The target is a phosphotyrosine protein phosphatase I domain-containing protein from Elstera cyanobacteriorum: MGGTQDNRIKVLFFSAGNAVRSILAEAILNRIAPSRFRAFSAGSVPTFCLDPHALGLLRDLGYPTAHLRSKSWTEFLGDGAPRMDLVVNLGSFLPLHPLPGAPLVVEWQIPAPARCALSFITEAHAVYGQLEDRITQLAVQPLRALLQIDETRAA

The starting design is a 67-residue minibinder: SLKEEFEQAFFEELLYDLKIYLEMAKKGDEQAIQQLRRVLENFDKKIKSVREQPEMQEIIKKIKDFF

Modelled complex:
């Protein structure tokens, strides 16, 4: 725990509100590949409130949700904050401010679910499926070599 | 304008979510209570045009009254 080196690849999923897409992505990666990755999420204009249908979807699929929250990217600036290796921008309208450690930034084009009461649950499931597919592909890549992260830098 | 359209969509989405969470919180859902508390704690950080909407002010008052 304290004092133990964490060699997992740290990934920040970034969106505007940090209420749907980036929350789902954080949950998915932490479940699919917890031994190789540690996922986080943040927003440029956080709602500070998870979308209730996204929360419900994760609960229905058996994800732990108590730790998930909508939060500002500025939480990742402090000296005690984890340093990211990779940032995945899920379509934030606003530009991503540079983070310490100069993580690689990639852009994914994942549309936000349309907000009407009758269709949102279906669209949230579709967004979940798109994210699961993309994150599964990410998790099988030799990312340490592609990100130029080696054992000597982990210290 | 695109800015006005974004801010209106953001407002409508947040308002809708808060109404749902308030009903869930009245039924004792602890995560809903947690979400509402976080919104109150961070309300002053919201976009000014969203904070000033009359319906947003009304729902925030109802949430405060719940606590």

The site centers on a target loop, Val45 to Asp51, and the helix after it, which presents Pro52, His53, Leu55 and Arg59. The target's Thr65 to Arg69 and Arg115 flank this stretch, and the binder faces it with two helices. Every structure and outcome here comes from computation, with no binding measured at the bench. Each round alters the parent sequence, the best design up to that point.

Q: What does I20M do in the binder's first helix?

A: It scores level with the parent sequence. Ile20 rests against the target's Pro52, and the longer methionine also reaches His53, to no apparent advantage. Ile20 stays.

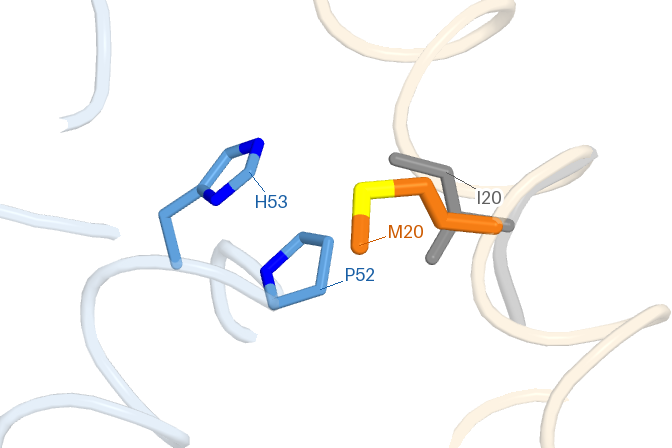
I20M beside the target's Pro52 and His53, with the old side chain gray, the new one orange and target residues blue. These views use one predicted model apiece and draw its polar contacts as dashes; the description keeps to bonds found in a majority of the models.

Q: What happens with L18K in the first helix, plus R38M and V39A in the second?

A: The calculation strongly disfavors them, and they are dropped. In the parent, the binder's Leu18 grazes the target's Cys49, Val39 sits against it, and Arg38 hydrogen-bonds to the Leu68 backbone and lies along Arg69. The variant cannot be placed reliably, so its contacts are unknown and no single substitution can be blamed.

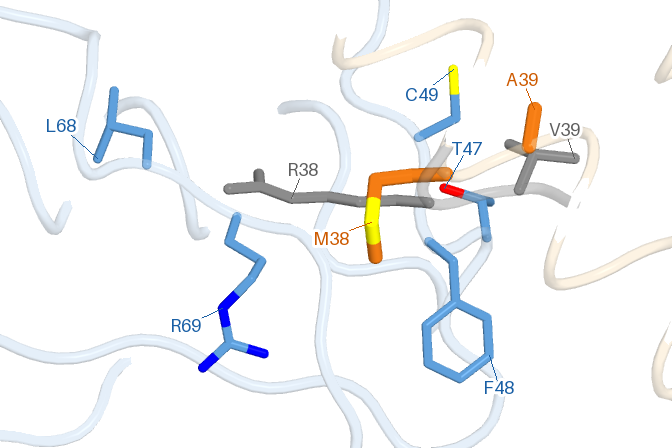
R38M and V39A with the target's Thr47, Phe48, Cys49, Leu68 and Arg69.

Q: How does D17E fare in the first helix?

A: It underperforms in silico and is set aside. The binder's Asp17 touches the target's Pro52 and forms a salt bridge with Arg115, but also lies near the negative Asp51. Glutamate lengthens the side chain while keeping its charge, which may preserve that repulsion, though the modelled complex is too uncertain to tell.

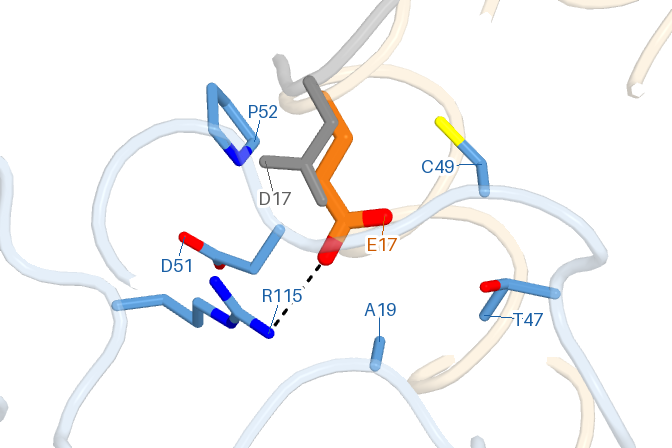
D17E with the target's Asp51, Pro52 and Arg115.

Q: And D17M, at the same position?

A: This scores far above the parent sequence and replaces it. Methionine gives up the salt bridge but lies across the target's Thr47, Cys49, Asp51 and Pro52. The likely explanation is that a flexible, uncharged chain covers this loop without repelling Asp51. Elsewhere, the binder's Gln35 picks up the target's Cys49, while Gln31 loses some contact with Thr65.

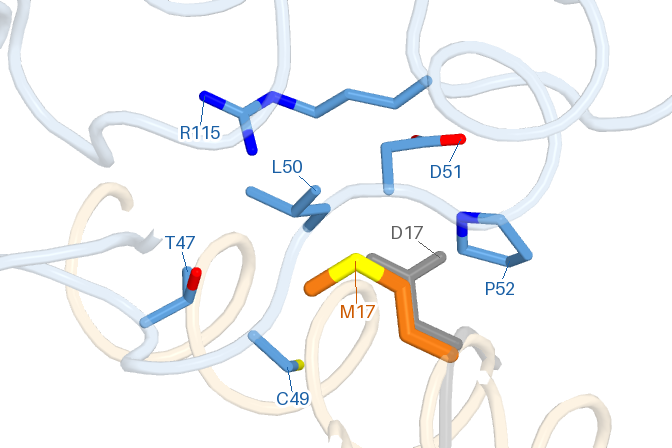
D17M with the target's Thr47, Cys49, Asp51, Pro52 and Arg115.

Q: What comes of R38N and K45Q in the second helix, with F67L at the binder's tail?

A: The calculation shows no preference, so the parent stands. Asn38 still meets the target's Arg69 and trades the backbone hydrogen bond at Leu68 for bonds at Phe48 and Ser70. Gln45 touches the target's Phe48 as lysine does, and neither residue at 67 makes lasting contact. These positive charges appear dispensable.

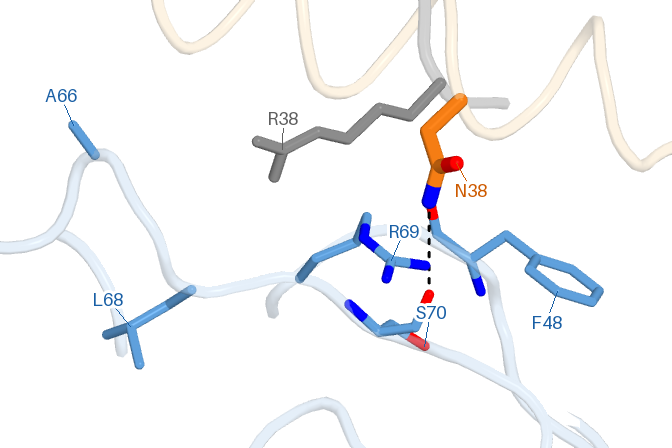
R38N with the target's Phe48, Leu68, Arg69 and Ser70.

Q: What about F10Y, M17L and R38W together?

A: The trio scores far below the parent sequence and is discarded. The branched Leu17 keeps the target's Cys49 and Asp51 but loses Thr47 and Pro52. Tyr10 adds a hydrogen bond to the target's Pro46 backbone, and Trp38 exchanges the Leu68 bond for one to Ser70 while touching Phe48. Poorer coverage at 17 may contribute, but its effect is not isolated.

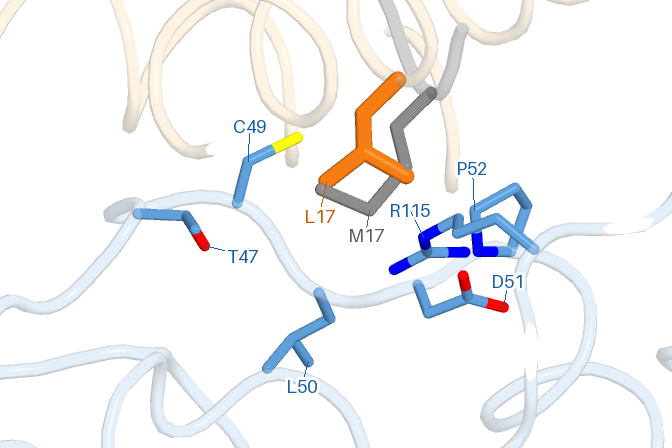
M17L with the target's Thr47, Cys49, Asp51 and Pro52.

Q: How do E13N and I20T in the first helix combine with K46L, just past the second?

A: They outperform the parent by a wide margin in silico, and all three are carried forward. Asn13 replaces a salt bridge to the target's Arg115 with a hydrogen bond, and Thr20 stays against Pro52. Leu46 gives up lysine's bond to the target's Thr47 backbone and settles against Phe48, a natural partner for a nonpolar chain. The binder's Met17 loses touch with Thr47. The credit belongs to the set as a whole.

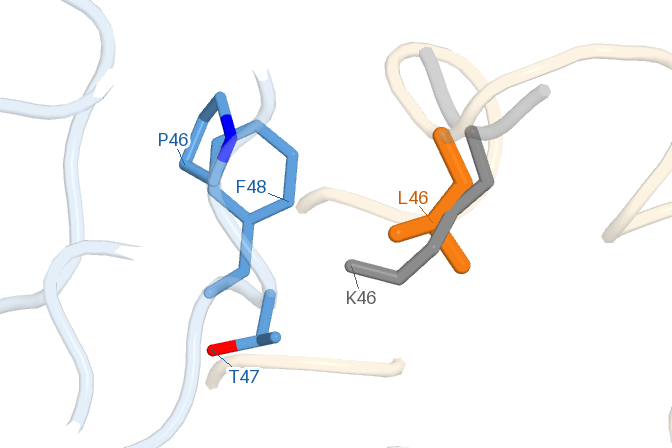
K46L with the target's Pro46, Thr47 and Phe48.

Q: What follows from F6D in the first helix, with Q35M and N42D in the second?

A: The set is heavily disfavored by the calculation and is not kept. Asp6 loses phenylalanine's contact with the target's Val45. Met35 still touches the target's Cys49 and Leu50 but cannot make glutamine's hydrogen bond to the Leu50 backbone. Asp42 puts a charge against the target's Phe48 ring. Any of these could be costly.

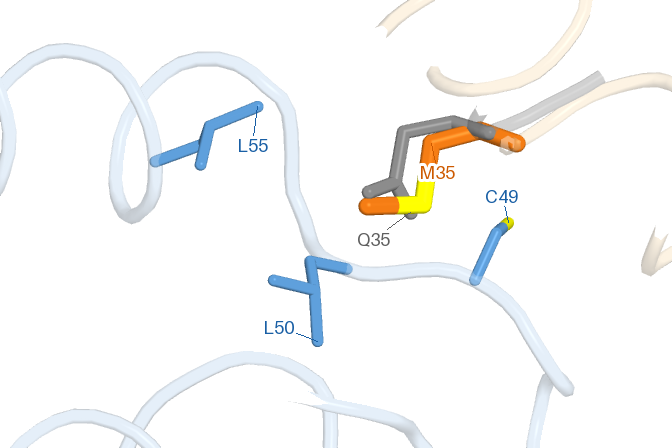
Q35M with the target's Cys49, Leu50 and Leu55.

Q: What does V39I do?

A: It ties with the parent sequence, which keeps valine. Val39 contacts the target's Cys49, whereas isoleucine only brushes Thr47 and Phe48, and the binder's Tyr21 also loses Cys49. Those contacts seem to have some slack.

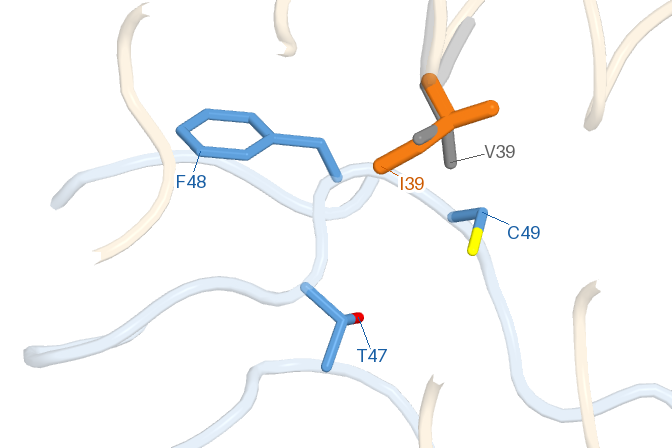
V39I with the target's Thr47, Phe48 and Cys49.

Q: Does F10L make a difference?

A: The calculation finds essentially none, and Phe10 remains. Its ring spans the target's Val45, Pro46 and Thr47, while leucine reaches only Val45. Nonpolar contact with that valine may be enough.

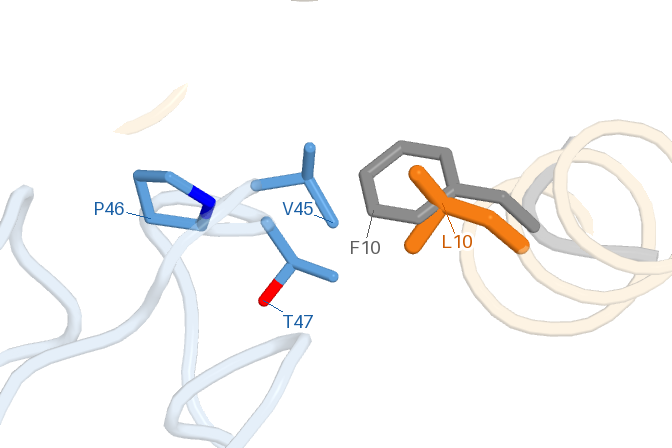
F10L with the target's Val45, Pro46 and Thr47.

Q: And V39M?

A: It scores about even with the parent and is not adopted. Methionine skims the target's Thr47, Phe48 and Cys49, and the binder's Tyr21 again loses Cys49. As with isoleucine, added bulk brings no closer fit.

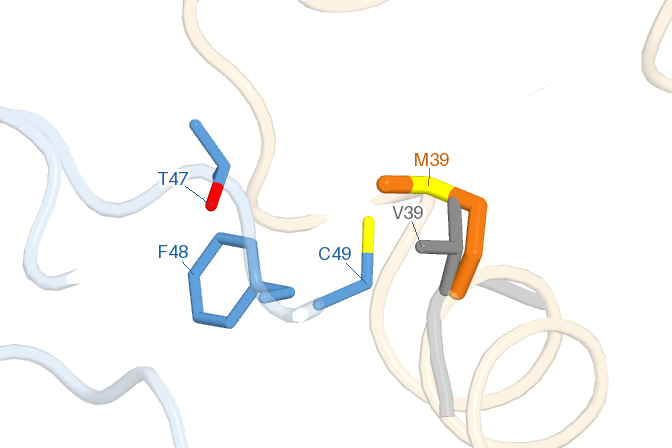
V39M with the target's Thr47, Phe48 and Cys49.

Q: What happens with E12D, M17W and Y21V, all in the first helix?

A: In silico performance is about unchanged, so the parent stays. Asp12 gains a salt bridge to the target's Arg115, while the binder's Asn13 loses its hydrogen bond there. Trp17 bonds to the target's Asp51 and extends to Ala19, Val20 and Phe120. Val21 keeps only the target's Pro52, giving up tyrosine's contacts with Cys49, Leu50 and Leu55, including a Leu50 backbone bond. Gains and losses may cancel.

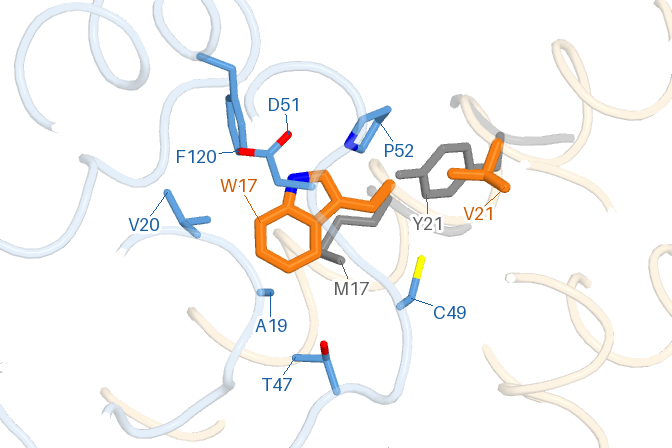
M17W and Y21V with the target's Ala19, Val20, Cys49, Asp51, Pro52 and Phe120.

Q: How do L14I, Y21S and N42K fare?

A: They score below the parent sequence and are left behind. Ile14 makes firmer contact with the target's Thr47, and Lys42 stays against Phe48. The small Ser21, however, only grazes the surface tyrosine covers, and the binder's Arg38 loses its bond to the target's Leu68. Lost coverage is a plausible cause, though untested alone.

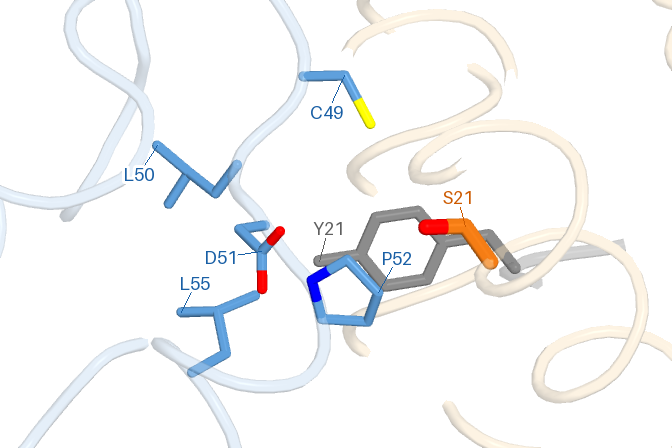
Y21S with the target's Cys49, Leu50, Pro52 and Leu55.

Q: What of F10W, Y21T and Q31F?

A: The calculation favors neither version, and the parent is retained. Trp10 hydrogen-bonds to the target's Val45 backbone, and Thr21 touches only Cys49. In the second helix, Phe31 trades hydrogen bonds to the target's Arg59 and Thr65 for nonpolar contact with Leu50, Leu55 and Ala66. Its ring may compensate for the missing tyrosine, which covers those same leucines.

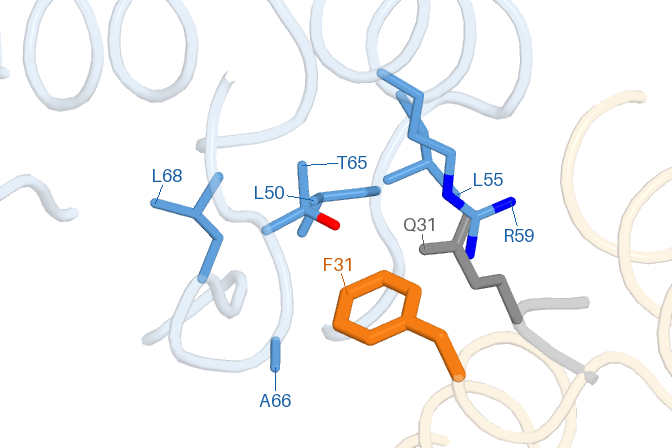
Q31F with the target's Leu50, Leu55, Arg59, Thr65 and Ala66.

Q: What results from F10Y, Y21R and V39S?

A: This variant underperforms badly in silico and is dropped. Tyr10 bonds to the target's Val45 and Pro46 backbone. Arg21 keeps the Leu50 backbone bond and Pro52 but loses Cys49 and Leu55, and Ser39 makes only glancing contact. The binder's Met17 and Gln35 also leave the target's Cys49, so uncovering that residue may matter. Tyr10 is suspect too, having now appeared in two steep declines.

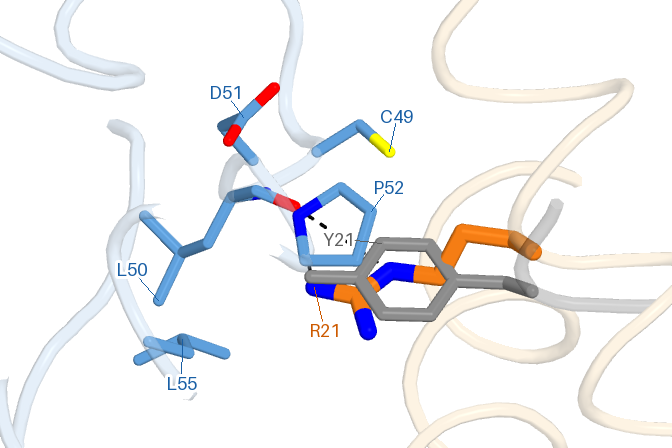
Y21R with the target's Cys49, Leu50, Pro52 and Leu55.

Q: What does N13Y do?

A: It scores on a par with the parent sequence, so Asn13 stays. Tyrosine leaves the target's Arg115 to lie against Thr47 and hydrogen-bond to Asp51. Position 13 seems able to use either partner.

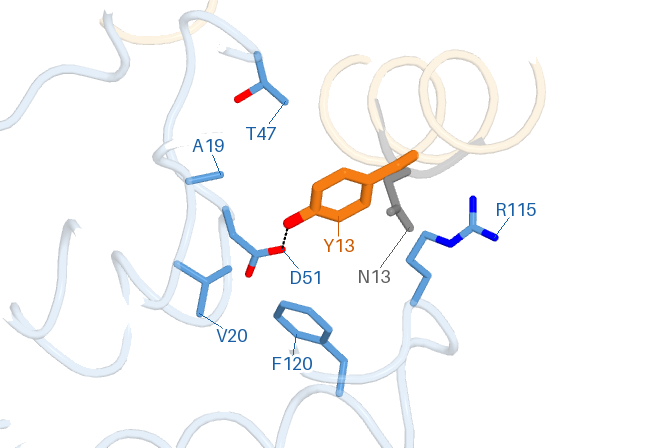
N13Y with the target's Thr47, Asp51 and Arg115.

The best design overall carries E13N, D17M, I20T and K46L, and it scores far above the start, with a confidently predicted interface: SLKEEFEQAFFENLLYMLKTYLEMAKKGDEQAIQQLRRVLENFDKLIKSVREQPEMQEIIKKIKDFF

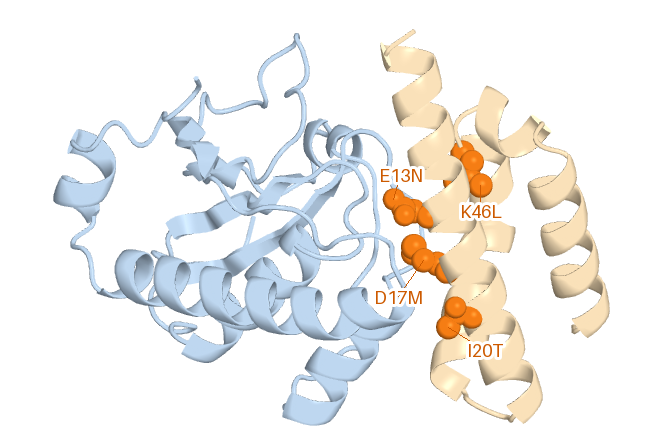
The final complex, with the target pale blue, the binder pale orange and side chains that differ from the start as orange spheres.

The predictions favor a binder that covers the target's Val45 to Pro52 stretch with largely uncharged side chains. The clearest lesson is binder position 17, where methionine is preferred to an acid beside the target's Asp51. Binder Asn13 at Arg115, Thr20 at Pro52 and Leu46 at Phe48 are favored as a group.

Around that core, the best model places the binder's Phe6 and Phe10 against the target's Val45, Tyr21 over Cys49, Leu50, Pro52 and Leu55, and Val39 against Cys49. Polar binder residues Gln31, Gln35 and Arg38 supply hydrogen bonds, the latter two to the target's backbone. Positions 10 and 39 accept other nonpolar residues without gain, and Tyr21 is replaced without loss only alongside a new aromatic residue at 17 or 31.

The predictions argue against negative charge at 17. More tentatively, since the evidence comes from combined substitutions, they discourage tyrosine at 10, leucine at 17, serine or arginine at 21, shrinking 39, charge at 6 or 42, and removing hydrogen-bonding capacity at 35.